Mutating an antibody Fv against a glutaminase STAS domain

The target was the STAS domain of glutaminase from Corynebacterium efficiens: AVRAIEERGDTTVIQLQGAMNFSAAENFLFTVTDHDFTGEKVVLDISRVPMFRPMGRRLVKEGLRRIRDNGFKVAIYDPEDILPDFDFSDGTKSPQVDDPEEL

The starting binder was an antibody Fv: VH: QVQLVQSGAEVKKPGSSVKVSCKASGGIFEDDIISWVRQAPGQGLEYLGEVFLPIDKTNYNKKFKGRVTITADKSTSTAYMELSSLRSEDTAVYYCARQLFPSREPGKLQLYWGQGTMVTVSS VL: DVVMTQSPLSLPVTLGQPASISCRSSQSLLNNLGYNRLNWFQQRPGQSPRRLIYKASKRASGVPDRFSGSGSGTDFTLKISRVEAEDVGVYYCMQNLERPYTFGQGTKLEIK

Modelled complex:
């Protein structure tokens, strides 16, 4: 589920925590839909996510695609490389960052 | 440019059903939340339920569970609320409301309302 | 269900004077991200409702800065710093923390 959302300059960092099953990903989608984004960049921090279930991964991909399609620059902070070669649901690859504040 | 246009007023007999439509324009309909709220004459507002369009999840006020059905047609950008087994107490103005998926600019959550649909239940 | 209680239910105000409307919830409206899930709506005579305030204190787009919201937990206040003729109507608080979402009874603001 969403653990925290931090505004860091023009970047919003969304931190997930725990295993990403369908319910946790649904929480992520609803939280994003209800958030006041103030900058132009969004980083999804999955450093506290031990694993994704298949439907959880699909819903998170869909959420990130929706954020991008609504005008934000999106990247993933995945230091444990649990989502190598992450693609948006439309097949476009998402940039990865080494630091949540980088895009 | 965001606009919600609801179907016209209805007069119904007790025991029948009514289906109110809410056509959305502007924005990206399938990213949004559509809620339904009613207001009996001279009374306050009462939440009926919603549909979260990104995953087609509905939530209903359990006071009405079994009588309220909320659906959407993404191809026509139209949401529907159907209320069955009508009673005189269901006489009210029915509103749809739309919370848009946030946009980078201006960065605020936006909520729009339809004009309302009067449903009168009488014998 | 979360019960929302407004006071006063009727609020006559002289033009140009401040107005204050109280809303109390039967349980805390603070969510796990630190947001108070409390909204204020205005319904002018013959019109659909309009959101004024969300997350207890954030003004919606197009809402004049004479409207402000405050409070946390169970006690919330809507303030109008200087009432104008266009502010006549009924004001509702609403919680959106737990389903079903619930409204207060409404406060009718009128010019005396």
């Amino acid at each position: 589920a969403v653990r925290a959302i931090e505004e860091r300059g023009d970047t919003t960092v969304i931190q997930l925590q725990g295993a990403m099953n369908f319910s946790a990903a649904e929480n992520f989608l609803f939280t994003v839909t209800d958030h006041d984004f103030t900058g132009e960049k969004v980083v999804l921090d999955i450093s506290r996510v031990p694993m994704f279930r298949p439907m959880g991964r699909r819903l998170v991909k869909e959420g990130l695609r929706r954020i991008r399609d609504n005008g934000f620059k999106v990247a993933i902070y995945d230091p444990e490389d649990i989502l190598p070669d992450f693609d948006f649901s439309d097949g476009t690859k998402s940039p990865q960052v080494d630091d949540p504040e980088e895009l | 440019q965001v606009q919600l246009v609801q179907s016209g007023a209805e007069v119904k007999k007790p025991g029948s059903s009514v289906k109110v439509s809410c056509k959305a324009s502007g924005g990206i309909f399938e990213d949004d939340i559509i809620s339904w709220v009613r207001q009996a004459p001279g009374q306050g507002l009462e939440y009926l339920g919603e549909v979260f369009l990104p995953i087609d999840k509905t939530n209903y006020n359990k006071k009405f569970k079994g009588r309220v059905t909320i659906t959407a047609d993404k191809s026509t950008s139209t949401a529907y609320m159907e209320l069955s087994s009508l009673r005189s107490e269901d006489t009210a103005v029915y509103y749809c409301a739309r919370q848009l998926f946030p946009s980078r600019e201006p960065g605020k959550l936006q909520l729009y309302w339809g004009q309302g649909t009067m449903v009168t239940v009488s014998s | 269900d979360v019960v929302m209680t407004q006071s006063p239910l009727s609020l006559p105000v002289t033009l140009g004077q401040p107005a204050s409307i109280s809303c109390r919830s039967s349980q805390s409206l603070l969510n796990n991200l630190g947001y108070n899930r409390l909204n204020w709506f205005q319904q002018r005579p013959g019109q659909s409702p309009r959101r004024l305030i969300y997350k207890a204190s954030k003004r919606a787009s197009g809402v004049p800065d004479r409207f402000s919201g405050s409070g946390s937990g169970t006690d919330f206040t809507l303030k109008i710093s200087r009432v104008e003729a266009e502010d006549v109507g009924v004001y509702y608080c609403m919680q959106n923390l737990e389903r079903p979402y619930t409204f207060g009874q409404g406060t009718k603001l009128e010019i005396k």

Binder residues carry the prefix H: or L: for the heavy or light chain, and target residues have none. Numbering is sequential along each chain rather than by an antibody scheme. All structures, and the effect of every mutation on binding, were computed rather than measured.

The site comprised two helices, their following loops and an N-terminal strand. In the starting model, H:Ile33 and H:Phe52 covered Phe30 and Thr33 on one helix, while H:Phe101 reached across to Arg66, Ile67 and Asn70 on the other. Salt bridges to Glu26, Asp34, Glu40 and Arg66 surrounded this patch, and L:Leu33 met the strand. Each round mutated the running best, initially this design.

Round 1. Together, H:I28S and L:L33T were predicted to destabilize the complex severely. H:Ile28 in CDR-H1 had only grazed Asn70, whereas L:Leu33 in CDR-L1 had rested on Val2 and Ala4. Smaller, more polar side chains may have given up useful hydrophobic contact, but the mutant could not be placed reliably and neither change was tested alone. Both were discarded.

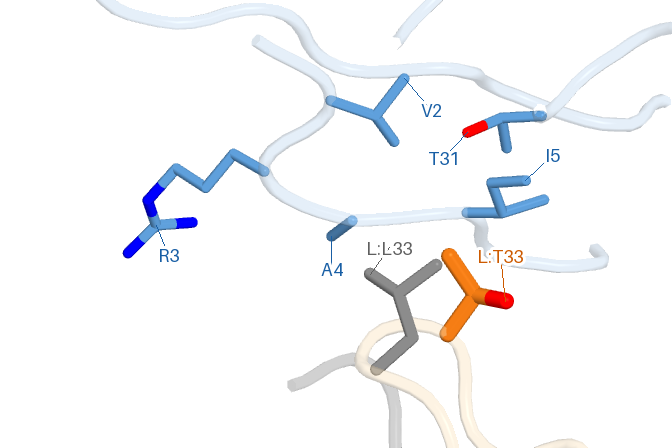
L:L33T near target Val2, Arg3, Ala4, Ile5 and Thr31, with the old side chain gray, the new one orange and target residues blue. Each close-up shows one of several predicted models, with close polar atoms joined by dashes; the text goes by what most predictions agree on, which may be fewer bonds.

Round 2. H:G107R ranked far worse than the starting design and was dropped. The CDR-H3 glycine had lain lightly against Asp36 and Phe37. Arginine adds bulk and charge and restricts the backbone, but with no dependable pose for the mutant, the contacts did not reveal the cause.

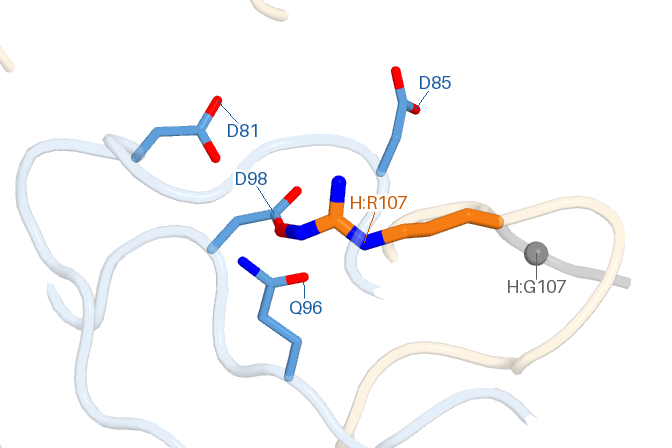
H:G107R with the two binders superimposed, showing target Asp81, Asp85, Gln96 and Asp98.

Round 3. The neighbouring mutation H:K108N was predicted to be highly damaging. The lysine had made only marginal contact with Asp36, and the mutant's position on the target was uncertain. Losing a positive charge beside an acidic loop was one possible explanation. The starting design remained the running best.

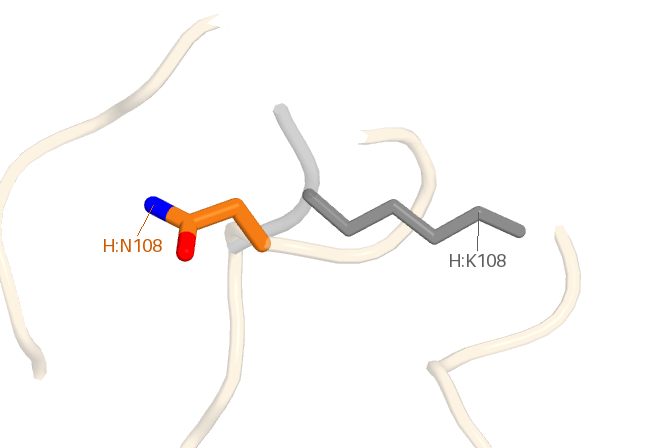
H:K108N with the two binders superimposed and no target residue close enough to draw.

Round 4. With H:F52M, the Fv was expected to be a weaker binder, and the change was not kept. In CDR-H2, phenylalanine had covered Leu29, Phe30 and Thr33, but methionine reached only Phe30. H:Ile33 also left Thr33, and H:Gln99 lost its hydrogen bond to Asp34. Gains elsewhere, including a salt bridge from H:Asp31 to Arg65, apparently did not compensate. A broad, rigid ring probably suited this helix face better than a flexible chain.

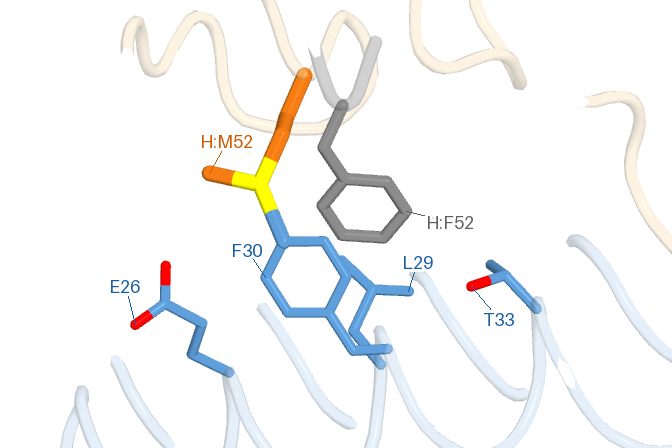
H:F52M beside target Glu26, Leu29, Phe30 and Thr33.

Round 5. H:P54E was predicted to be tolerated, without benefit. The CDR-H2 proline had leaned on Arg66; glutamate preserved that contact and added a salt bridge. However, both it and H:Asp31 now lay near the negatively charged Glu62, so attraction and repulsion may have cancelled. Proline was retained.

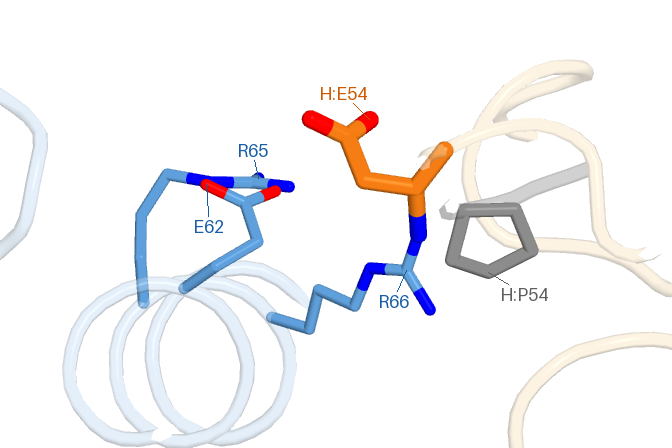
H:P54E beside target Glu62, Arg65 and Arg66.

Round 6. The pair L:N31D and L:L97F ranked far better and became the running best. Neither position, in CDR-L1 and CDR-L3 respectively, touched the target consistently before or after. New contacts arose elsewhere: H:Pro102 and L:Tyr35 met His35, and L:Lys58 met Asp36. This suggested an indirect effect on how the binder's loops were seated, although the credit could not be divided between the mutations.

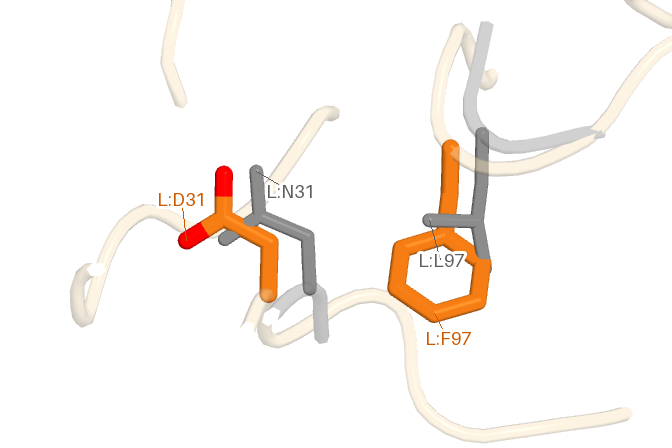
L:N31D and L:L97F, with no target residue close enough to draw.

Round 7. H:D31A was predicted to destabilize the complex greatly and was rejected. The CDR-H1 aspartate had both lain against Arg66 and formed a salt bridge with it. Alanine still touched the arginine but offered its guanidinium group no polar partner, a likely source of the penalty. CDR-H3 contacts shifted too, with H:Pro102 leaving Val32 and His35 and H:Lys108 engaging Phe37.

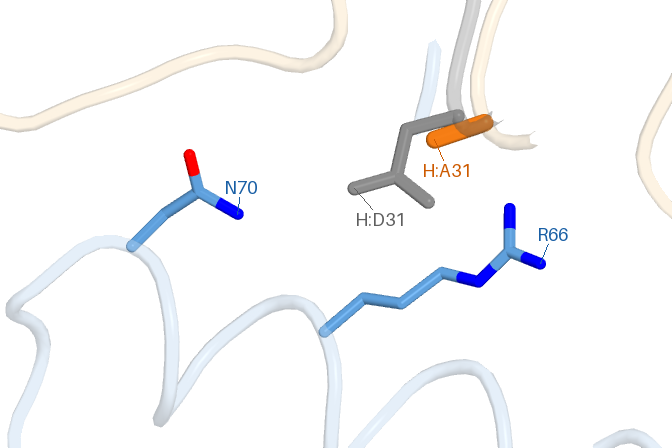
H:D31A beside target Arg66 and Asn70.

Round 8. H:P106Q was predicted to be advantageous and was carried forward. Proline had made no lasting target contact, and glutamine merely brushed Phe37. Nearby, H:Arg104 gained a hydrogen bond to the Gly71 backbone, while H:Pro102 lost contact with His35. Removing proline's backbone constraint may have let CDR-H3 settle more favorably.

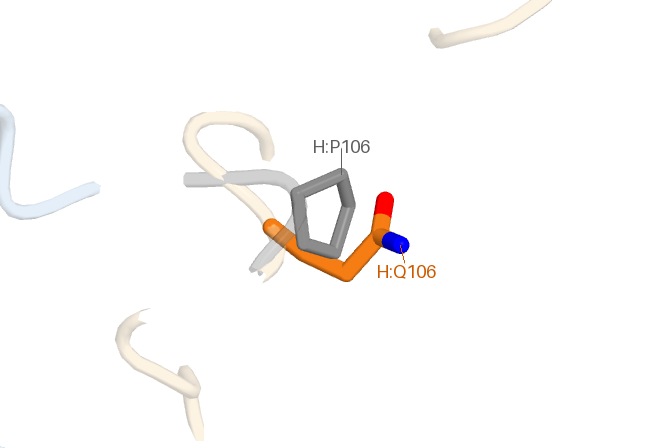
H:P106Q, with no target residue near enough to be shown.

Round 9. H:S103T left the ranking about level and was not adopted. Serine in CDR-H3 had skimmed Asn70 and Phe72; threonine, with its extra methyl group, sat more fully against Asn70. A backbone hydrogen bond formed between H:Gly107 and Phe37, but L:Tyr54 lost its hydrogen bond to Asp36. The gains and losses appeared to balance.

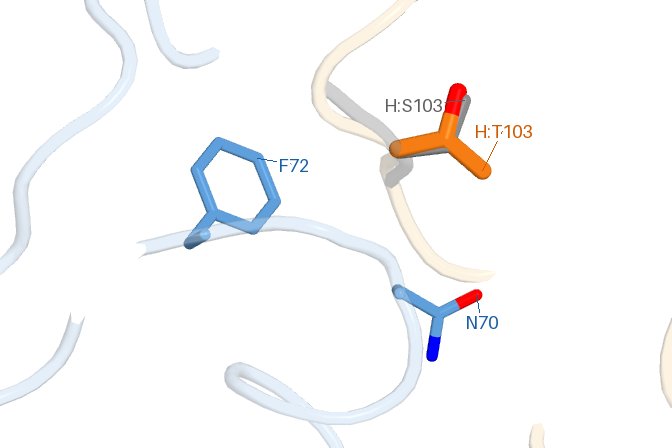
H:S103T beside target Asn70 and Phe72.

Round 10. Predicted binding was essentially unchanged by L:R99K. The CDR-L3 arginine had just reached Phe30, whereas lysine made no persistent contact. The charge was conserved and the lost contact was slight, which probably explained the indifference. The running best kept its arginine.

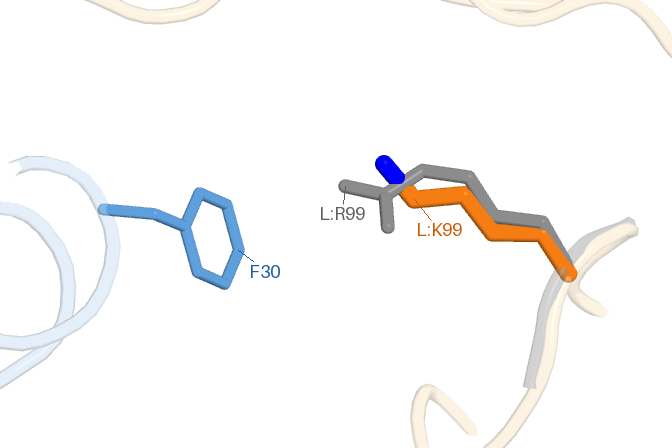
L:R99K near target Phe30.

Round 11. H:G107R, tried on the updated running best, was predicted to be neutral and was not kept. In place of glycine's light contacts with Asp36 and Phe37, arginine hydrogen-bonded to the backbone of Thr38 and Gly39, while L:Leu33 lost contact with Ala4 and Ile5. The contrast with round 2 suggested that the intervening mutations had made the interface more accommodating. A substitution's effect can depend on the sequence around it.

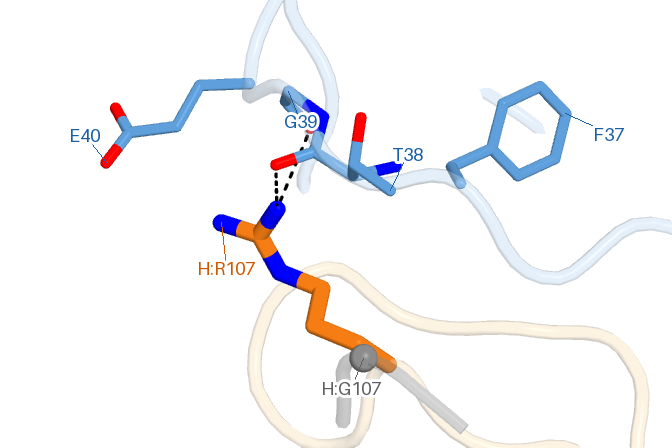
H:G107R beside target Phe37, Thr38, Gly39 and Glu40.

Round 12. H:D31N ranked slightly better and entered the running best. Asparagine stayed against Arg66, exchanging the aspartate's salt bridge for a hydrogen bond. Read alongside the alanine of round 7, this implied that the position needed a polar partner for Arg66, but not necessarily a negative charge.

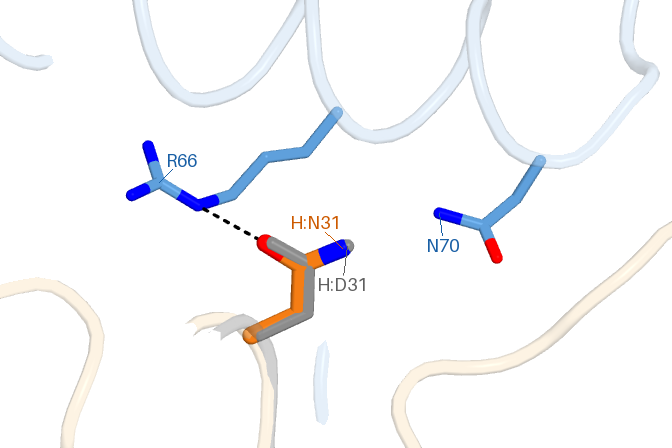
H:D31N beside target Arg66 and Asn70.

Round 13. Combining H:K57Y with H:L109Y was expected to give a much weaker binder. H:Lys57 in CDR-H2 had formed a salt bridge with Glu26, and H:Leu109 in CDR-H3 had fitted against Asp34, His35 and Asp36. No reliable pose emerged for the mutant. The lost charge pair, crowding by a larger ring at H:109, or both could have been responsible, and neither mutation was retained.

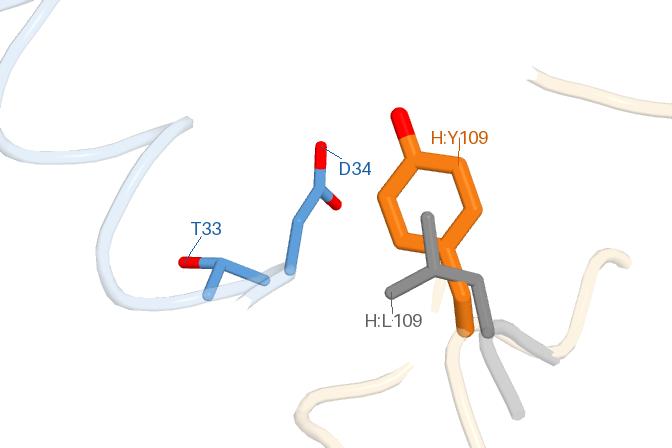
H:L109Y with the two binders superimposed, showing target Thr33 and Asp34.

Round 14. L:K55Y and L:R99I were together predicted to be tolerated, leaving the running best in place. The CDR-L2 lysine had hydrogen-bonded to the Asp34 backbone and formed a salt bridge with Asp36. Tyrosine bonded to the backbone of both and lay against Asp36, plausibly making up for the lost charge pair. Isoleucine at L:99 gave up only a faint contact with Phe30, as lysine had.

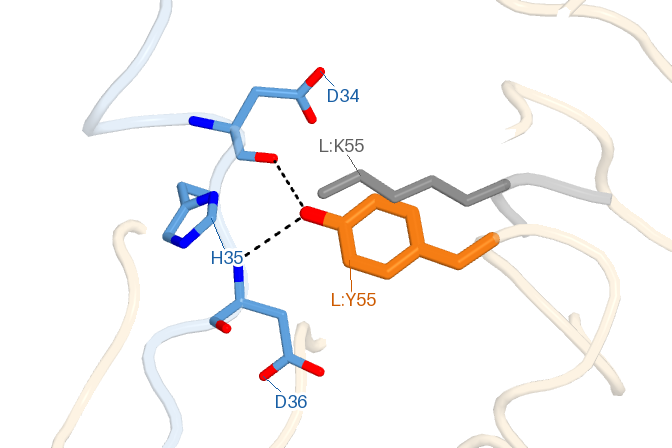
L:K55Y beside target Asp34, His35 and Asp36.

Round 15. H:G107R, now in the presence of H:Asn31, ranked about the same as the running best. Arginine replaced the glancing contacts at Asp36 and Phe37 with a hydrogen bond to the Thr38 backbone, and L:Tyr35 touched His35. A surface hydrogen bond competes with water, which may explain the lack of gain. Glycine stayed.

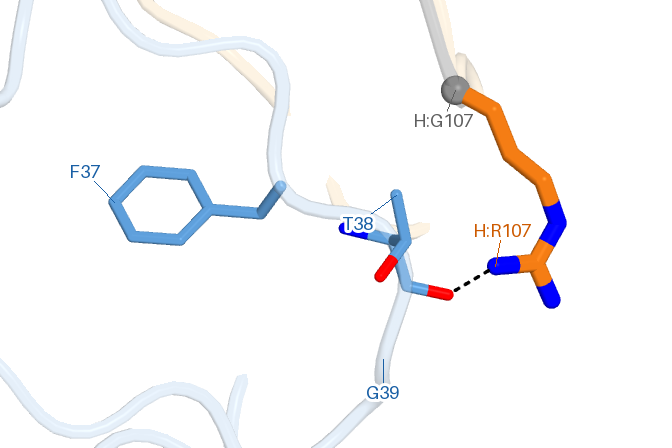
H:G107R beside target Phe37, Thr38 and Gly39.

Round 16. Repeating H:S103T made little difference to predicted binding, so serine was kept. Threonine again pressed on Asn70, which serine had only skimmed, and L:Tyr35 met His35. The hydrogen bond from L:Tyr54 to Asp36 again disappeared, consistent with the trade seen in round 9.

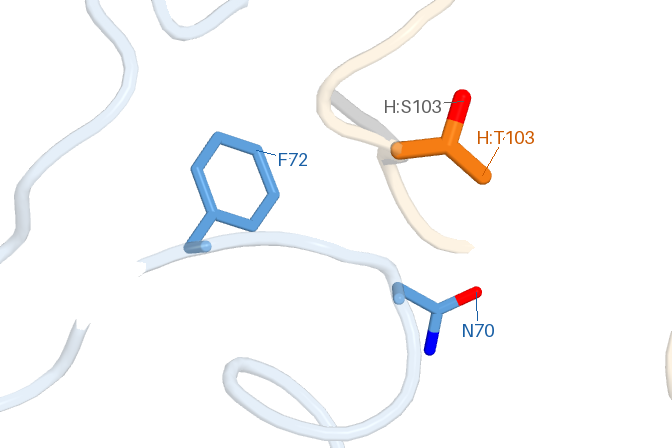
H:S103T with target Asn70 and Phe72.

Round 17. H:N31L together with H:L111E was predicted to be severely damaging, and both were discarded. Leucine touched Arg66 but could not supply asparagine's hydrogen bond, echoing the alanine result. Position H:111 had no regular target contact in either form, yet a new charge there might have disturbed CDR-H3, where H:Pro102 left Val32 and H:Arg104 lost its bond to Gly71. Either mutation could have contributed.

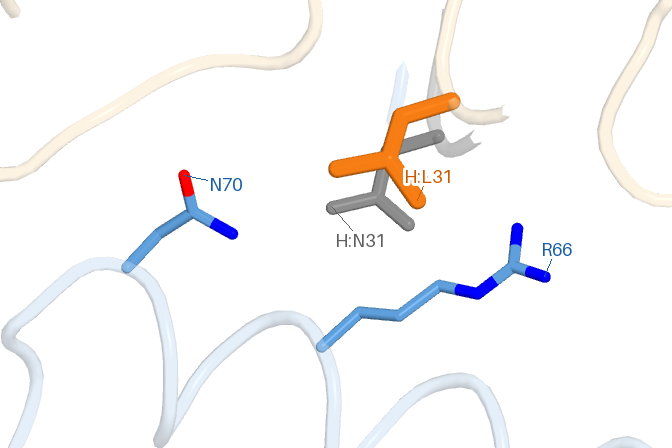
H:N31L beside target Arg66 and Asn70.

The overall best was the design from round 12, carrying L:N31D, L:L97F, H:P106Q and H:D31N. It ranked far better than the start, and its interface was modelled with confidence.

Its sequence was: VH: QVQLVQSGAEVKKPGSSVKVSCKASGGIFENDIISWVRQAPGQGLEYLGEVFLPIDKTNYNKKFKGRVTITADKSTSTAYMELSSLRSEDTAVYYCARQLFPSREQGKLQLYWGQGTMVTVSS VL: DVVMTQSPLSLPVTLGQPASISCRSSQSLLDNLGYNRLNWFQQRPGQSPRRLIYKASKRASGVPDRFSGSGSGTDFTLKISRVEAEDVGVYYCMQNFERPYTFGQGTKLEIK

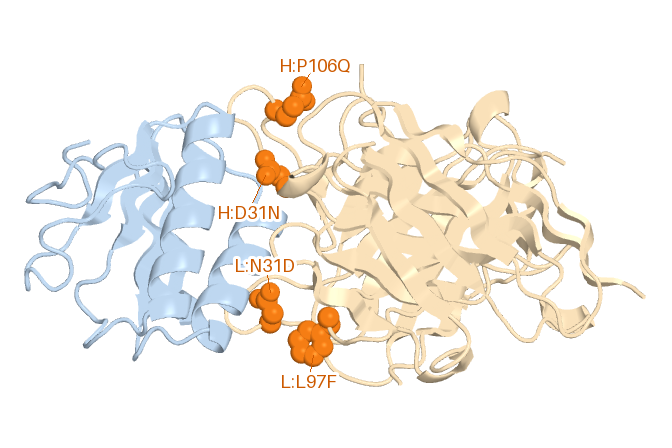
The whole final complex, with the target pale blue, the binder pale orange and side chains that differ from the start as orange spheres.

For this target, the predictions favored an aromatic and hydrophobic centre with a polar rim. H:Ile33, H:Phe52, H:Ile55, H:Phe101 and H:Pro102 covered the helices, and phenylalanine was preferred to methionine at H:52. At the edges, H:Lys57 paired with Glu26, H:Arg104 held the backbone at Asn70 and Gly71, and L:Leu33 covered Val2 and Ala4. Arg66 was best served by asparagine or aspartate at H:31. The acidic loop from Asp34 to Asp36 was met by H:Leu109, the hydrogen-bonding H:Gln99 and L:Tyr54, and the basic L:Arg37, L:Lys55 and L:Lys58. Many of these roles rested on modelled contacts alone.

The predictions also favored residues with little or no direct contact: L:Asp31 with L:Phe97, glutamine at H:106 and lysine at H:108. They argued against a nonpolar side chain at H:31, paired tyrosines at H:57 and H:109, and small polar residues at H:28 and L:33 together. Extra contacts from H:54, H:103 or H:107 brought no predicted advantage.